The target is an SH3b domain-containing protein from Bacillota, and the sequence used here may be a single domain of it. The site consists mostly of loops, with small contributions from strand and helix, and mixes hydrophobic side chains with charged ones.

Target sequence: MSWNLTQYDAKDSGGEAIRWYRVRKTWADAKSKKGAYKILDNAKKCADQNPGYKVFDVDGKVIYEPKAAEPAVKVPFLVKVSISDLNIRTGPGVNHSRAQFCLPGVYTIVAVSEGAGASMWGKLKSGIGWLSIDFCKRV

Starting nanobody: QVQLVESGGGLVRTGGSLRLSCAASGSGFRPRVFKWYRQAPGLQREWIATIAYLWETRYASSVEGRFTGSRENEETVYLYLNNLEPEDTAVYYCEVRIHGSDGPYWGQGTQVTVSS

The predicted pose of the binder on its target:
């Protein structure tokens, strides 16, 4: 659930010059722009839908930076899988097809990603697929 | 059917402590991962802690050292809130992901109010 900032919008509309909100990776990289919005909630929604993007005001000040994800873990690292039915998926998320179960063992993770159904997905060095780190032990 | 119950919120003075709990029953004895979030009025929902199945507990920098997560058992986790400040006032939410289910599952939230 996103927070409704109607108070900001009404105040901006009723008493101040309309200020545009821009959604970019960085202020300096205008080419990365995903949109410009008069309503802050719309800009926030756009930033939430585009990883790495922030909302800036007309002066380049960061107004909003999505905090949807936990901090990334540096790769490579080892994990121990102890359950016998942890899914390996074709991509980072439960929305991706199941390839096979990951047999118990120790595996090298070479990439991490956000994705539905886990706080972090890890790509196996073997290239077979992705598994949820949340069900693994750091070795 | 998974049922998720949060509790432990309330009104507390600055410097006080609370223990929040999150119990996720159902789906048998499958591994569970719990995450805590909070949302203060006018602010976006903020991740504060993850209590993973076997991975180390992780905390947002804003609460590290003051908040401690622990797992009671497969279905229940606690979040100990210590040295509370007015800025910690928020609705605290638990999210649970159960291995083998479609989840995530969210609780209704529990209000924490810290007075001066």
């Amino acid at each position: 659930m996103s927070w409704n900032l109607t108070q900001y919008d009404a105040k901006d509309s009723g008493g101040e010059a309309i200020r545009w909100y821009r959604v970019r990776k960085t202020w300096a990289d205008a080419k990365s722009k995903k949109g410009a919005y008069k309503i802050l909630d719309n800009a926030k929604k756009c930033a939430d839908q585009n990883p790495g993007y922030k909302v800036f005001d007309v002066d380049g000040k960061v107004i909003y930076e999505p905090k949807a994800a936990e901090p990334a873990v540096k790769v490579p690292f080892l994990v121990k899988v102890s359950i016998s039915d942890l899914n390996i998926r074709t991509g980072p998320g439960v929305n991706h097809s199941r390839a096979q179960f990951c047999l118990p063992g120790v595996y090298t993770i070479v990439a991490v990603s956000e994705g539905a159904g886990a706080s972090m997905w890890g790509k196996l060095k073997s290239g077979i697929g992705w598994l949820s780190i949340d069900f693994c032990k750091r070795v | 059917q998974v049922q998720l119950v949060e509790s432990g919120g309330g009104l507390v003075r600055t410097g006080g402590s609370l223990r929040l709990s999150c119990a996720a029953s159902g789906s048998g004895f499958r591994p569970r991962v719990f995450k805590w979030y909070r949302q203060a009025p006018g602010l976006q929902r903020e991740w504060i802690a993850t209590i993973a199945y076997l991975w180390e507990t992780r905390y947002a920098s804003s609460v590290e050292g003051r908040f401690t997560g622990s797992r009671e058992n497969e279905e229940t986790v606690y979040l100990y809130l210590n040295n509370l400040e007015p800025e910690d006032t928020a609705v605290y939410y638990c999210e649970v992901r159960i291995h083998g289910s479609d989840g995530p599952y969210w609780g209704q939230g529990t209000q924490v109010t810290v007075s001066s």

Residues are numbered sequentially along each chain, not by an antibody scheme. All structures and changes in binding are computed, not measured. Each candidate is built on and compared with the parent sequence, meaning the best design so far. The starting nanobody has no reliable modelled placement on the target.

The first candidate combines V33P in CDR1 with W55T in CDR2 and scores below the parent sequence. It stiffens the backbone at one position and trades a large aromatic ring for a small polar group at the other. Neither design has a dependable pose, so contacts cannot explain the drop.

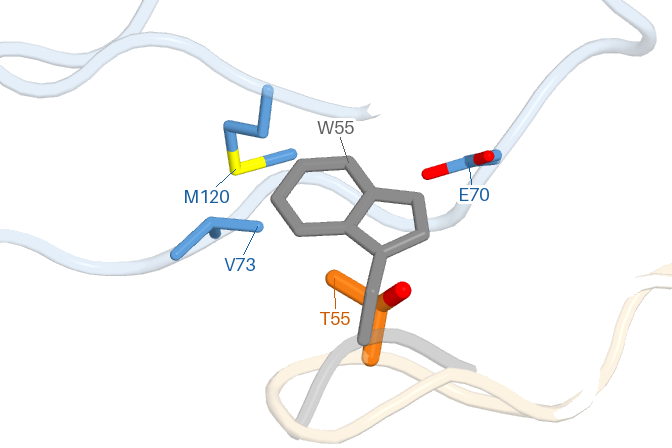
W55T near target E70, V73 and M120, with the old binder laid onto the new pose, the old side chain gray, the new one orange and target residues blue. Each close-up shows one of several predicted models, with close polar atoms joined by dashes; some don't hold up in repeat predictions, and the text doesn't count them.

I98L in CDR3 is expected to hurt binding. The side chain stays hydrophobic and only its branch point moves, but the placement is too uncertain to show why that matters.

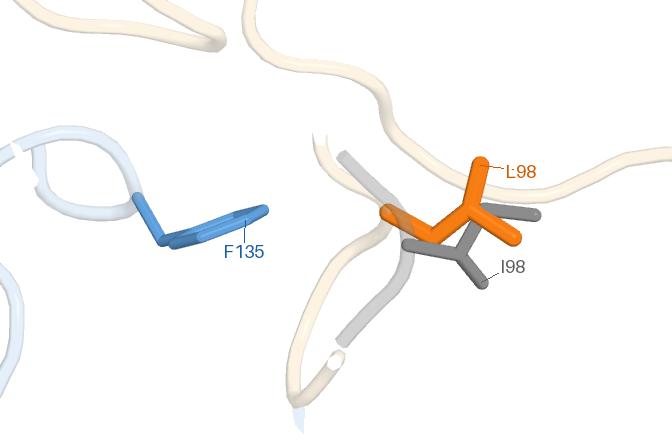
I98L beside target F135.

With R97V, also in CDR3, predicted affinity is essentially unchanged, and the edit is not kept. Replacing a long, positive side chain with a short, nonpolar one leaves the pose unresolved.

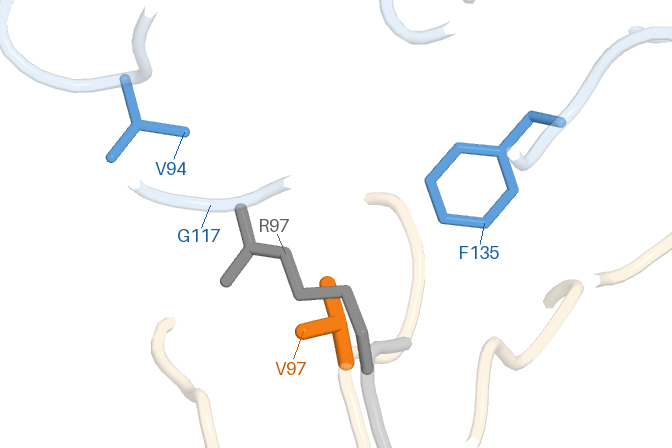
R97V with target V94, G117 and F135.

Pairing P31V in CDR1 with R97L is predicted to diminish binding. Aliphatic side chains replace a rigid proline and a charge, and no trustworthy contacts point to either edit as the cause.

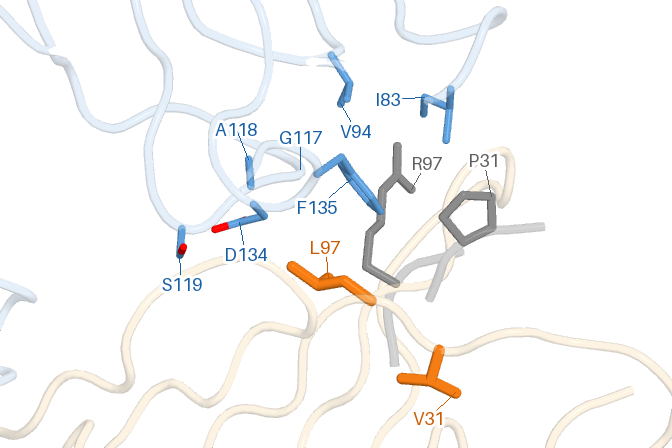
P31V and R97L among target I83, V94, S119, D134 and F135.

The CDR2 candidate Y53D with L54P underperforms in silico. An acid replaces an aromatic ring, and proline removes a backbone hydrogen-bond donor. Either could be costly, though no settled pose supports this inference.

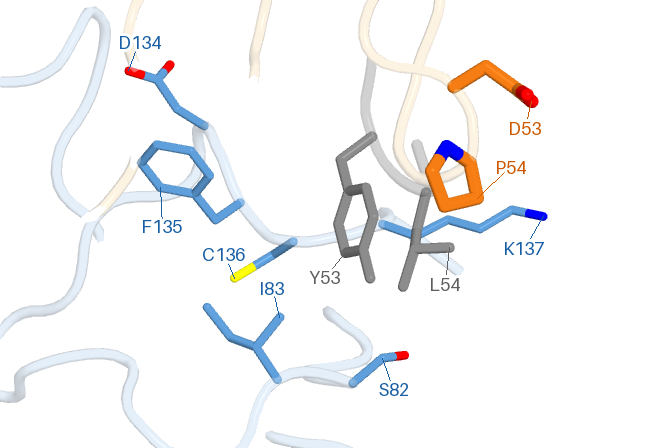
Y53D and L54P near target I83, D134, F135 and K137.

Predicted affinity decreases when P31V is combined with L54V. Valine branches close to the backbone and might reshape either loop, but the binding geometry remains unknown.

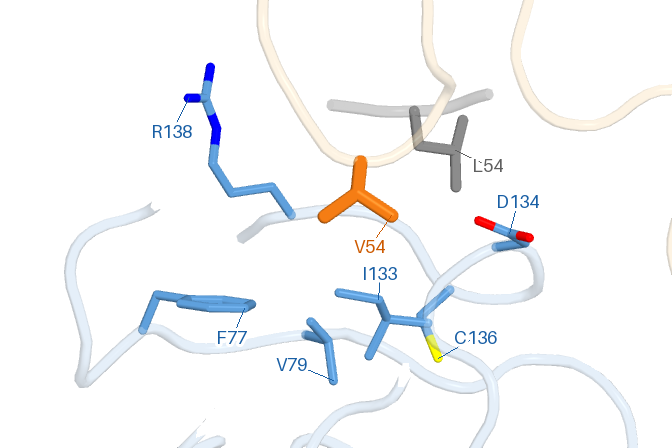
L54V near target F77, V79, I133 and R138, with the old binder superimposed on the new pose.

E56N in CDR2 together with I98W scores below the parent sequence. One edit removes a negative charge and the other adds bulk to CDR3, and their effects cannot be separated.

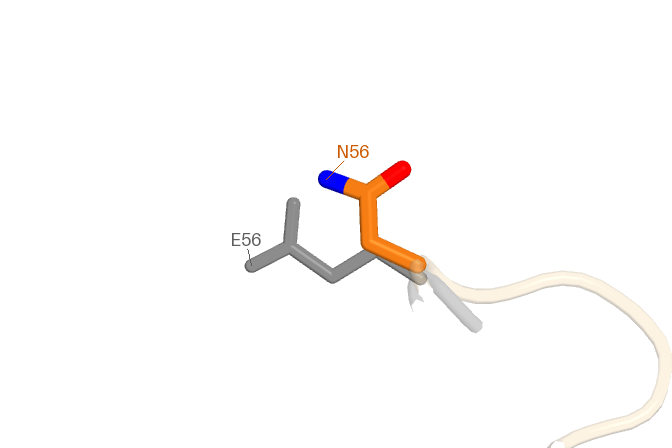
E56N, with the old binder overlaid on the new pose and no target residue close enough to draw.

R30K in CDR1 plus T50D in CDR2 is expected to hurt. The first preserves a positive charge and the second introduces a negative one. Again there is no reliable interface to interpret.

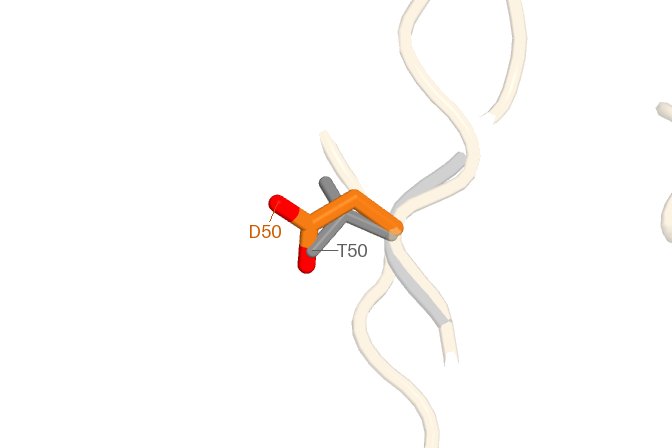
T50D, with the old binder laid onto the new pose and no target residue within drawing range.

At the same positions, R30N with T50P also underperforms in silico. The lost charge or the constrained backbone might be responsible, but the placement is still ambiguous. The starting nanobody remains the parent sequence.

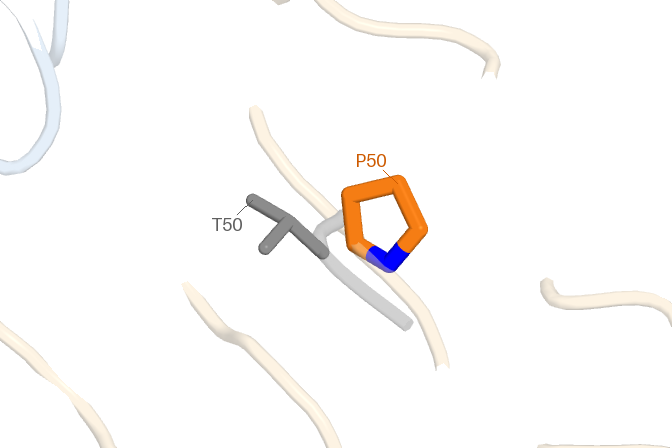
T50P, with the old binder superimposed on the new pose and no target residue near enough to show.

A52G with W55E, both in CDR2, is predicted to boost binding greatly, and both edits enter the parent sequence. The nanobody now takes a defined pose, in which its E55 lies against target K137 and hydrogen-bonds to the backbone of target R138. Binder G52 makes no consistent target contact, so any contribution from it is probably indirect, perhaps through the backbone freedom of glycine.

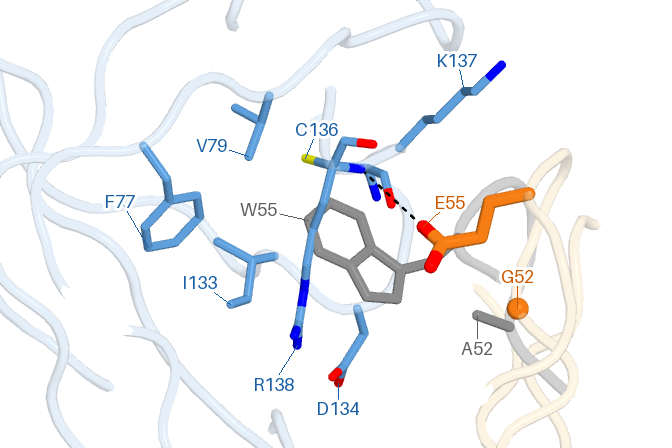
A52G and W55E with target F77, I133, C136, K137 and R138.

The reversion E55W, which leaves G52 in place, scores far below the parent sequence. Tryptophan touches target F77, V79, I133, K137 and R138, but gives up the hydrogen bond. Elsewhere, binder Y53 leaves target I83 and binder R97 loses its salt bridge to target D134, although a close approach of like charges between binder R58 and target R138 also disappears. Position 55 therefore matters in its own right. The bulky indole may reach this hydrophobic patch only at the expense of the surrounding fit.

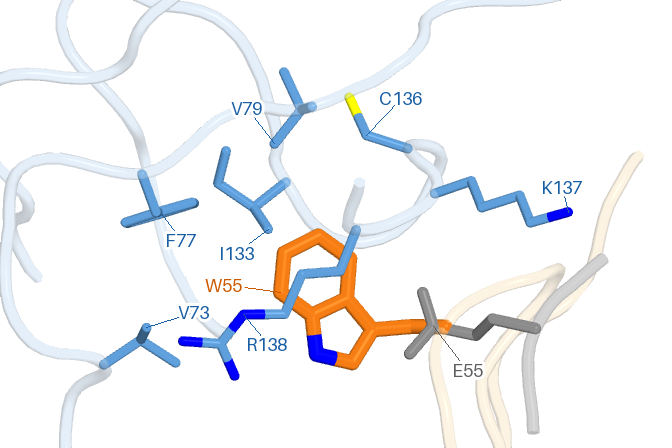
E55W among target F77, V79, I133, K137 and R138.

With P31M and Y53F, predicted affinity decreases sharply. Binder position 31 moves from target F135 to I83, while F53 keeps the tyrosine's contact with I83 and adds F135. Binder E55 also loses its packing against target K137. The proline's rigidity or the tyrosine's hydroxyl may be needed, but this pair does not show which.

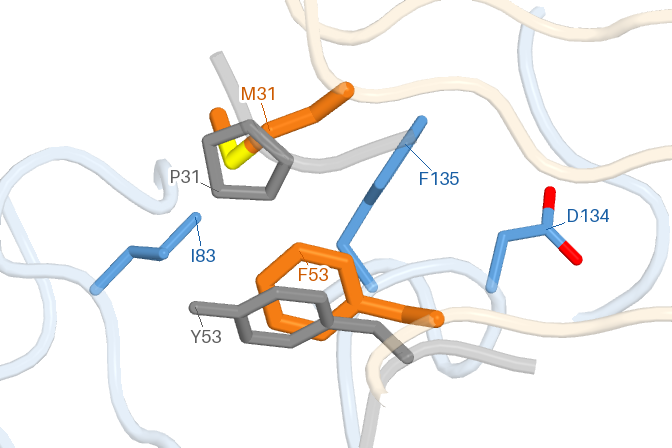
P31M and Y53F beside target I83, D134 and F135.

E55F outperforms the parent sequence in silico and is carried forward. In place of glutamate's contacts with target K137 and the R138 backbone, phenylalanine nestles against target F77, M120, I133 and R138, and its backbone hydrogen-bonds to that of C136. The pose shifts as well. Binder L54 gains a backbone hydrogen bond with target D134 and rests on F135, and binder V33 moves from target F135 to S119. The hydrogen bond from binder K35 to target S119 is lost, as is the contact of binder Y53 with target I83. Tryptophan reaches much the same patch, so hydrophobicity alone is an unlikely explanation. The smaller ring plausibly fills the patch while letting the two backbones pair.

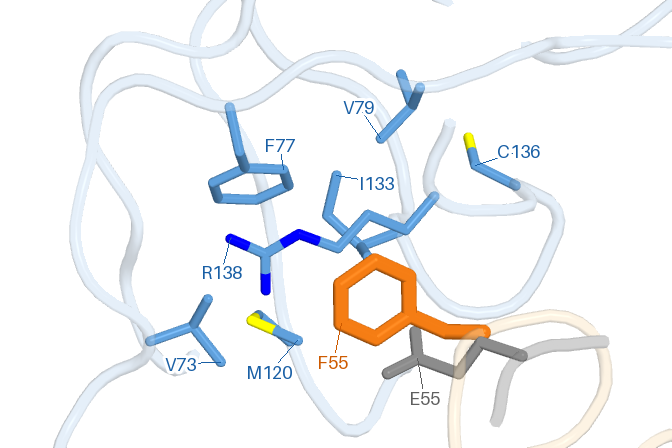
E55F near target F77, M120, I133, C136 and R138, with the old binder overlaid on the new pose.

P31R is predicted to diminish binding. Arginine still touches target F135, as proline does, and the contact changes appear in CDR3 instead. Binder R97 leaves target S119, while binder H99 gains target V94 but loses both F135 and its hydrogen bond to the G117 backbone. This suggests that the compact proline helps the neighbouring loop stay seated.

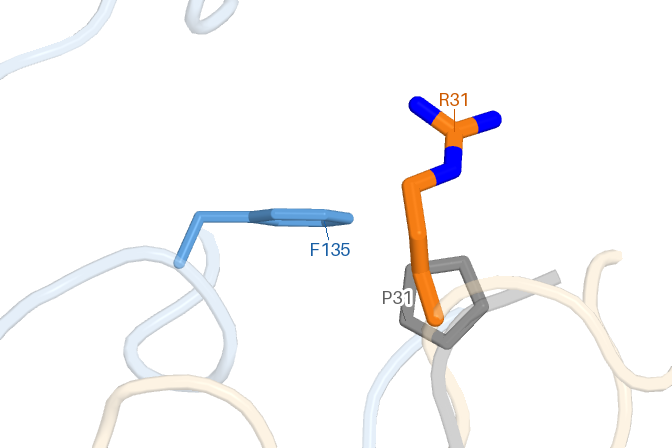
P31R beside target F135.

Y53Q with L54G scores far below the parent sequence. Both original side chains lie against target F135, and the L54 backbone bonds to target D134. After the edits, the nanobody can no longer be placed reliably. Stripping hydrophobic cover from F135 and loosening the paired backbone are likely causes, though neither edit is tested alone.

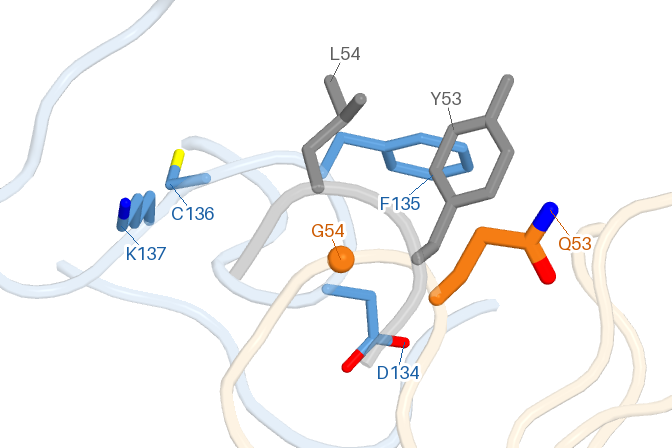
Y53Q and L54G with target D134, F135, C136 and K137.

E56R is expected to hurt binding severely. Binder E56 rests against target R138 and forms a salt bridge with it, whereas the arginine variant has no dependable pose. Turning an attraction into a repulsion between positive charges is the natural inference.

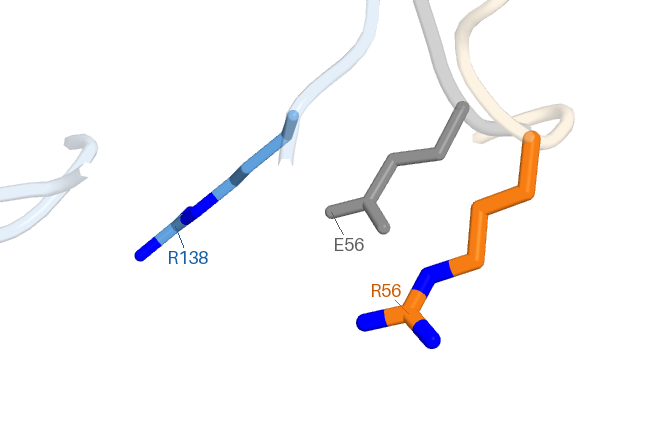
E56R beside target R138.

The best design overall carries A52G and W55F relative to the starting nanobody and scores far above it, with an interface predicted at moderate confidence.

Final sequence: QVQLVESGGGLVRTGGSLRLSCAASGSGFRPRVFKWYRQAPGLQREWIATIGYLFETRYASSVEGRFTGSRENEETVYLYLNNLEPEDTAVYYCEVRIHGSDGPYWGQGTQVTVSS

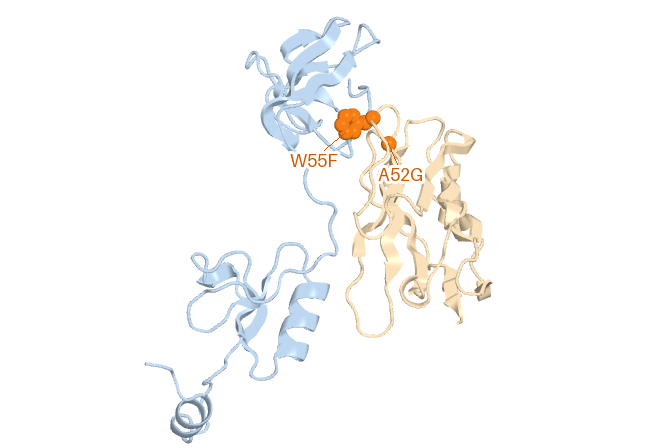
The whole final complex, with the target pale blue, the binder pale orange and the positions changed by A52G and W55F as orange spheres.

The predictions favor a binder whose CDR2 pairs its backbone with target D134 and C136. They prefer phenylalanine at binder position 55, against target F77, M120 and I133, and an acid at 56, facing target R138. Glycine at 52 accompanies this arrangement, though its own contribution is unresolved. Around target F135, they favor compact P31, aromatic Y53 and hydrophobic L54 on the binder.

Other modelled contacts look worth preserving, although no edit tests them in this pose. Binder K35 and R58 offer positive charges to target E70, and T50 offers it a hydrogen bond. Binder H99 and G100 bond to the backbone of target G117, while framework Q44 and W47 engage target Y64 and the loop from K67 to P71.

On the binder, the predictions argue against tryptophan at 55, arginine at 31 or 56, and replacing Y53 and L54 together with polar or very small residues. They favor side chains sized to fit the hydrophobic patch with the backbone pairing and complementary charges intact.